User: The target is a bacterial Protein NO VEIN C-terminal domain-containing protein.

Target sequence: MKNNWDEKLTEDEVVKILSEQLEKEGWEIINQCFGQTKGHDIEAEKNGKTLIIEAKGAKANSYSPTKKRDFFDSNQIKSHFGRALVKIMSDLNKNPKNIYGIAHPDDELIKKTIGNIVPQLGKLNINHYWVKKDDKI

Starting nanobody, numbered sequentially along the chain: EVQLVESGGGVVQPGGSLRLSCAASGFSISDNDVYWYRQAAGIERELIASIYDEGDIYYVDSVKGRFTISRDNSENTMYLQMNSLRAEDTGLYYCATFYSEGGPNRKVWGQGTLVTVSS

This is the structural model for those sequences.
């Protein structure tokens, strides 16, 4: 294991930390979705622009009792990333004026798994955010 | 039923002080992020101060050292102490917090209180 359980971020923690950082950068957070709540994980506005972000964690939220492992493996990371990308492409087709992004923890396994793909998101005009636990404080 | 009500705005000379209050009803502020925003005429409102639910406090650079955000959980009220006021501090001041009834966590806004800094 590269990190212990307490060092890895859940999806909900990514949403919280990134929302706070966006607010400090001048974005007004309109909505946040935690847990299994339906909707976009983060919706924010700035200067007439809408930013929609899909957030992913490095481990399940604390109320997910069925996992034997403490964190996601490479296959789960790829699967979650792929589903986020499909959702963003569908949303982009419906609302092409919005700005879209994907957020992940700044996590060693995640970077090894999909980190070399992240520059390609920029060519598709999809933002990517690496979220660090230390930014929370 | 969920409501925020600002008070304490008014007219003050440059260098003066004001204390804004924001009273919450229908929910407790102690478990929520709490915010003060400011809106000058003709521009979008901007975040100027916040207390996050974990206790971290943020100030935008233009008010840092002059403004102090605080809350009194027993009175379900948050405050903004504004010192060394400048003409550019003139604007409508809003408090805000997040609230959820089981769906998305949405911002709830007060009506705003006007602060005018004028000689």
């Amino acid at each position: 294991m590269k990190n212990n359980w307490d060092e890895k971020l859940t999806e909900d923690e990514v949403v919280k930390i990134l929302s706070e950082q966006l607010e400090k950068e001048g974005w007004e957070i309109i909505n946040q979705c935690f847990g299994q709540t339906k909707g976009h994980d983060i919706e924010a506005e700035k200067n007439g622009k809408t930013l929609i972000i899909e957030a992913k964690g490095a481990k399940a939220n604390s109320y997910s009792p069925t996992k034997k492992r403490d964190f996601f493996d490479s296959n789960q990371i790829k699967s979650h990333f792929g589903r986020a990308l499909v959702k963003i492409m569908s949303d982009l087709n419906k609302n092409p004026k919005n700005i879209y992004g994907i957020a992940h923890p700044d996590d060693e396994l995640i970077k090894k798994t999909i980190g070399n793909i992240v520059p390609q998101l920029g060519k598709l005009n999809i933002n990517h955010y690496w979220v660090k636990k230390d930014d929370k404080i | 039923e969920v409501q925020l009500v600002e008070s304490g705005g008014g007219v003050v000379q440059p260098g003066g002080s004001l204390r804004l209050s924001c009273a919450a009803s229908g929910f407790s502020i102690s478990d929520n992020d709490v915010y003060w925003y400011r809106q000058a005429a003709g521009i979008e409102r901007e975040l100027i101060a916040s207390i996050y639910d974990e206790g971290d406090i943020y100030y935008v650079d233009s008010v840092k050292g002059r403004f102090t955000i605080s809350r009194d959980n027993s009175e379900n009220t948050m405050y903004l102490q504004m010192n060394s006021l400048r003409a550019e501090d003139t604007g409508l001041y809003y408090c805000a917090t997040f609230y959820s009834e089981g769906g998305p966590n949405r911002k709830v806004w007060g009506q705003g209180t006007l602060v005018t800094v004028s000689s």

Advisor: All structures and outcomes here are predicted, with each effect judged by a model's rating of the interface and nothing measured in a lab.

User: The first mutant changes the nanobody's CDR3, with F to Y at position 98 and G to A at position 102. What happens?

Advisor: F98 rests against target I29 and Q32, while G102 grazes target T37. The mutant comes out far behind the start in the prediction. It has no reliable modelled pose, and neither mutation can be blamed alone. The start remains the working design.

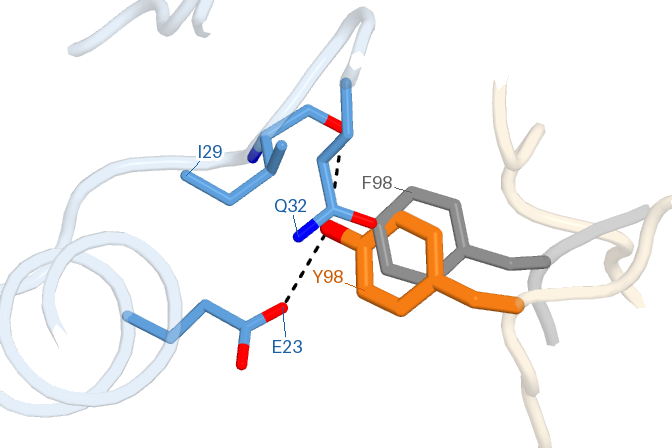
F to Y at position 98, with the old side chain gray, the new one orange, and target E23, I29 and Q32 blue. These views use one predicted model apiece and draw its polar contacts as dashes; only those that persist from model to model count as bonds in the text.

User: What about D to S at position 33, in CDR1?

Advisor: D33 forms a salt bridge with target K16 but lies near the target's negative E20. The mutation is predicted to strengthen binding and joins the working design. S33 makes no lasting target contact, so relief from repulsion probably outweighs the lost bridge.

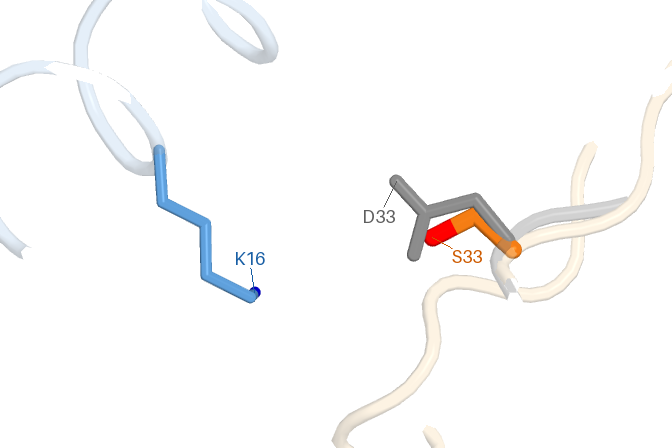
D to S at position 33, beside target K16.

User: And D to R at position 53, in CDR2?

Advisor: D53 also pairs with target K16 near target E20. This mutant is predicted to bind much more weakly. R53 puts a positive charge beside K16, likely turning attraction into repulsion, and binder K107 loses its backbone hydrogen bond to target I30.

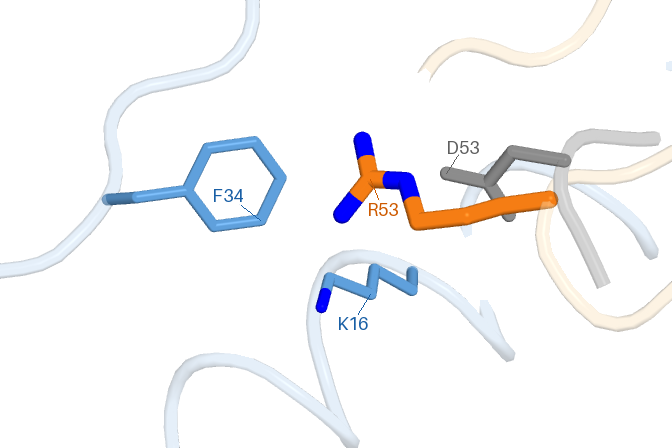
D to R at position 53, with target K16 and F34.

User: How does Y to T at position 52 fare?

Advisor: Y52, in CDR2, lies against target E20 and K24 and hydrogen-bonds to E23. The mutation is expected to hurt. T52 touches only E20, and although binder S33 and Y35 gain hydrogen bonds to E20, Y35 loses its bond to E23. Threonine seems too short to span this target helix.

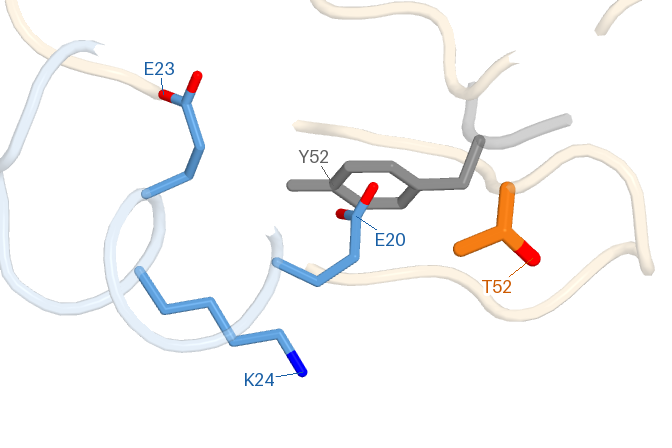
Y to T at position 52, facing target E20, E23 and K24.

User: What does K to M at position 107 do?

Advisor: K107, in CDR3, has a salt bridge to target E23 and a backbone hydrogen bond to target I30. The mutant comes out about level in the prediction, so the working design keeps lysine. M107 holds the backbone bond and leans on target I29, perhaps offsetting the lost charge pair.

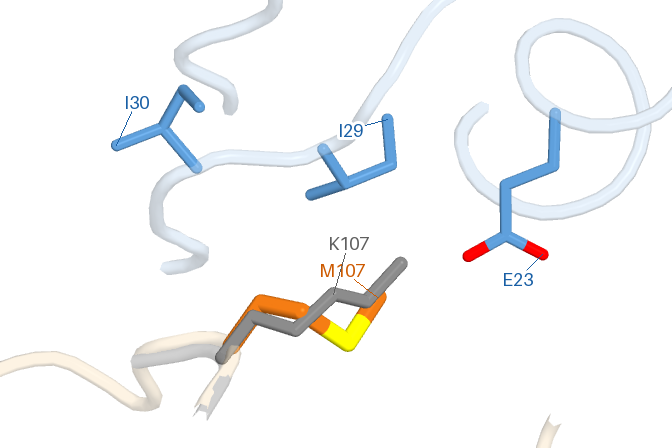
K to M at position 107, near target E23, I29 and I30.

User: Suppose Y to N at position 35 comes with N to M at position 105?

Advisor: Y35, in CDR1, touches and hydrogen-bonds to target E23. N105, in CDR3, contacts target Q32 and F34, bonding to Q32 through both backbone and side chain. The pair is far inferior by the score. The model cannot place this mutant with confidence; lost hydrogen bonds may be responsible, but the two effects cannot be separated.

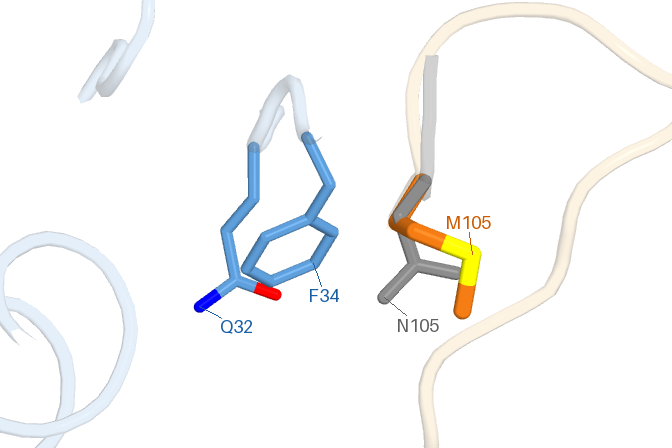
N to M at position 105, with target Q32 and F34.

User: What about F to T at position 98?

Advisor: This removes the ring lying on target I29 and Q32, and it is expected to hurt badly. No dependable pose emerges. Since the mutation comes alone, it suggests that a small polar side chain cannot replace phenylalanine against this target strand.

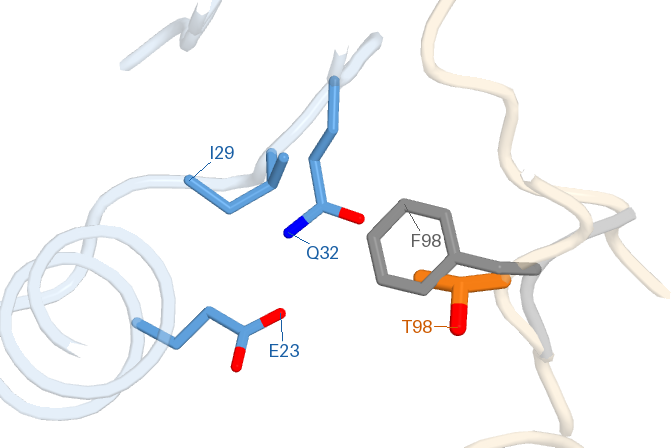
F to T at position 98, laid onto the working design's pose, with target E23, I29 and Q32.

User: And G to F at position 102?

Advisor: G102 only brushes target T37. The mutation is predicted to weaken binding greatly. F102 finds no stable partner, and the backbone bond between binder K107 and target I30 disappears. CDR3 may need glycine's small size or flexibility to take its shape.

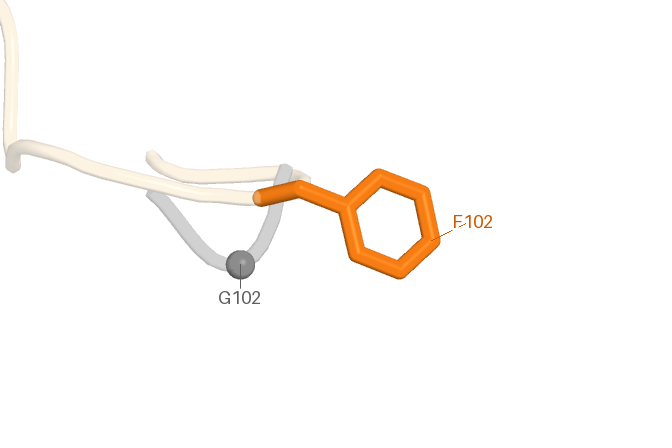
G to F at position 102, with no target residue near enough to draw.

User: How about D to G at position 53?

Advisor: D53 bridges to target K16, with target E20 nearby. The mutant comes out behind in the prediction. G53 has no persistent target contact, so losing the bridge appears costly, though less so than reversing the charge with arginine.

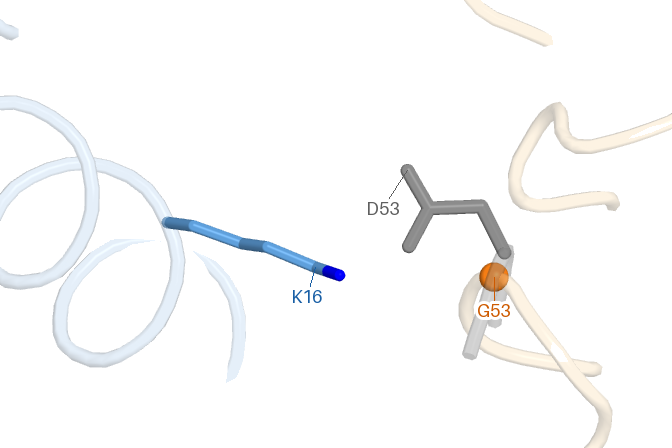
D to G at position 53, beside target K16.

User: What happens with E to G at position 54 plus P to N at position 104?

Advisor: E54, in CDR2, pairs with target K16 but sits near the like-charged E20. P104, in CDR3, nestles against target N31, C33 and T37. The mutant is predicted to bind more tightly, and both mutations enter the working design. G54 makes no regular target contact, N104 hydrogen-bonds to N31, and binder G103 gains a backbone bond with target F34. Reduced repulsion, a better-seated CDR3 or both could explain it.

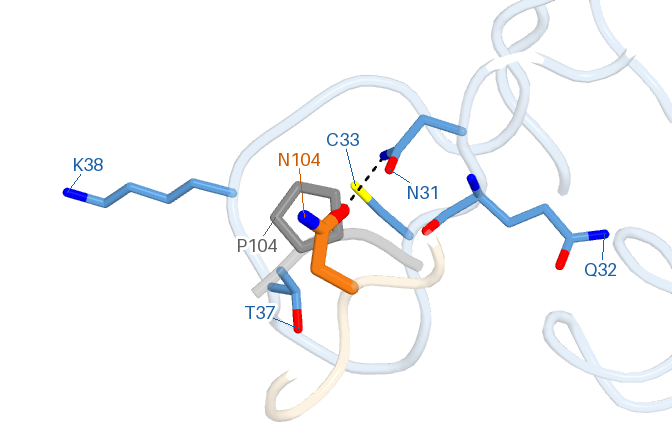
P to N at position 104, among target N31, Q32, C33, T37 and K38.

User: What does N to D at position 105 do?

Advisor: N105 hydrogen-bonds to target Q32 and lies against it and F34. By the score, the mutant is far inferior. D105 keeps those contacts, and binder N104 even adds contact with target C33 and T37, so the contacts do not explain the drop. Partly burying a charge is one possible cost.

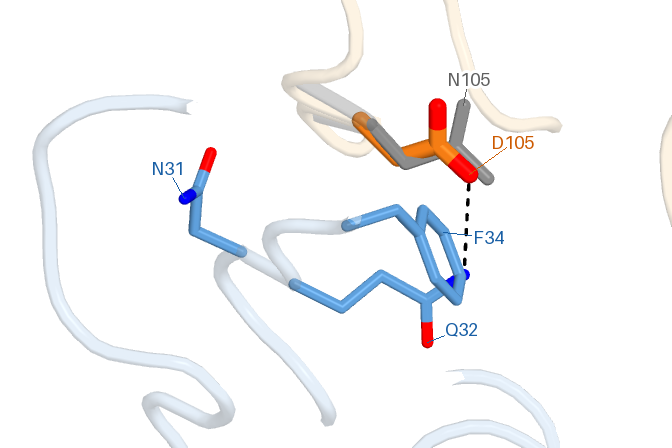
N to D at position 105, with target N31, Q32 and F34.

User: And F to Y at position 98 together with R to I at position 106?

Advisor: F98 sits on target I29 and Q32, while R106, also in CDR3, skims target I30 and N31. The prediction puts this mutant far behind. Y98 keeps the packing and adds a hydrogen bond to target E23, and I106 skims the same residues as before. These contacts offer no explanation, and either mutation could be responsible.

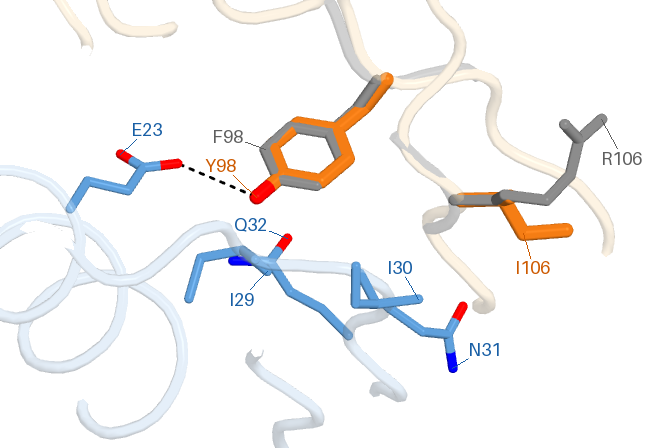
F to Y at position 98 and R to I at position 106, with target E23, I29, I30, N31 and Q32.

User: What about R to M at position 106 alone?

Advisor: R106 has only glancing contact with target I30 and N31. Replacing it is expected to hurt. M106 touches them just as lightly, leaving the cause unclear. Arginine may support the loop's shape or charge balance in a way nonpolar residues cannot.

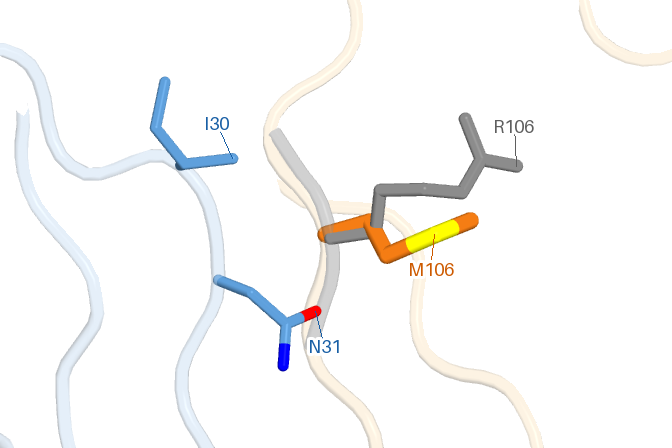
R to M at position 106, near target I30 and N31.

User: How does N to R at position 105 fare?

Advisor: N105 touches target F34 and holds target Q32 by backbone and side chain. Much weaker binding is predicted. R105 retains the backbone bond and the F34 contact, but loses the side-chain bond and approaches the target's positive K16. Taken with aspartate, this suggests the site prefers a small, neutral polar residue.

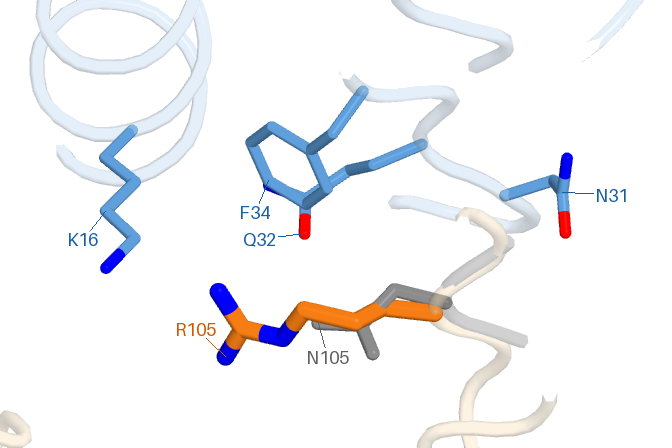
N to R at position 105, with target K16, N31, Q32 and F34.

User: What does K to M at position 107 do in the current working design?

Advisor: Here K107 forms a salt bridge with target E23 and both touches and backbone-bonds to target I30. The mutant comes out ahead in the prediction and becomes the working design. M107 again trades the bridge for contact with target I29 while keeping the backbone bond, and binder R45 gains packing against target E28. The same mutation was neutral earlier, so the changes at positions 54 and 104 may have made the trade more favorable.

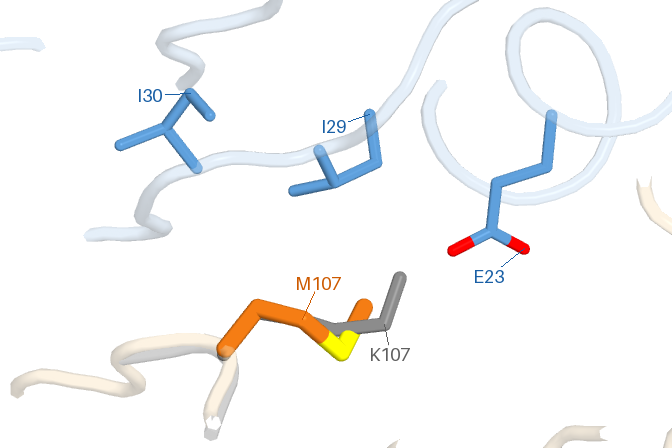
K to M at position 107, with target E23, I29 and I30.

User: Which design is best overall?

Advisor: It carries D to S at position 33, E to G at position 54, P to N at position 104 and K to M at position 107. It is far superior to the start by the score, with a confidently modelled interface.

Its sequence: EVQLVESGGGVVQPGGSLRLSCAASGFSISDNSVYWYRQAAGIERELIASIYDGGDIYYVDSVKGRFTISRDNSENTMYLQMNSLRAEDTGLYYCATFYSEGGNNRMVWGQGTLVTVSS

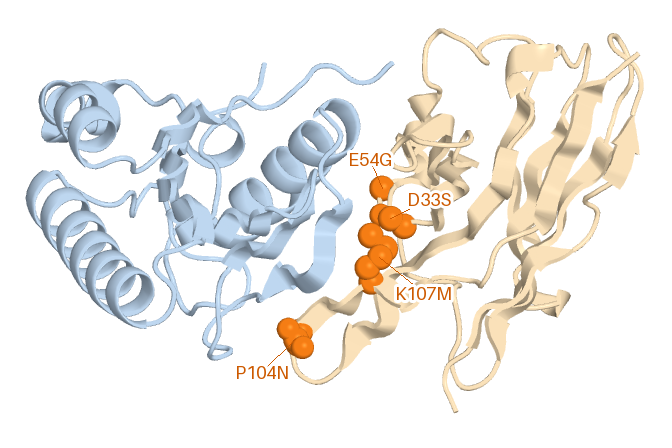
The whole complex, with the target pale blue, the binder pale orange, and side chains that differ from the start as orange spheres.

User: So what does this target want from a binder?

Advisor: The predictions favor a CDR3 lying along target I29 to F34, held by backbone bonds from binder positions 103, 105 and 107. They prefer phenylalanine at 98, glycine at 102, neutral asparagine at 105 and arginine at 106. Asparagine at 104 is favored together with glycine at 54, and nonpolar methionine at 107 is expected to help once that pair is present.

Against the target helix, they favor a large aromatic at binder position 52 and an acid at 53 for target K16, but a small neutral residue at 33, near target E20. Binder Y35, L47 and Y58 also meet this helix, while R45 and W109 meet target E28, E44 meets target N47, and D56 pairs with target K136, though no mutant isolates their contributions.

The predictions argue against a positive charge at 53, either charge at 105, bulk at 102, nonpolar replacements at 106, and shrinking the rings at 52 or 98.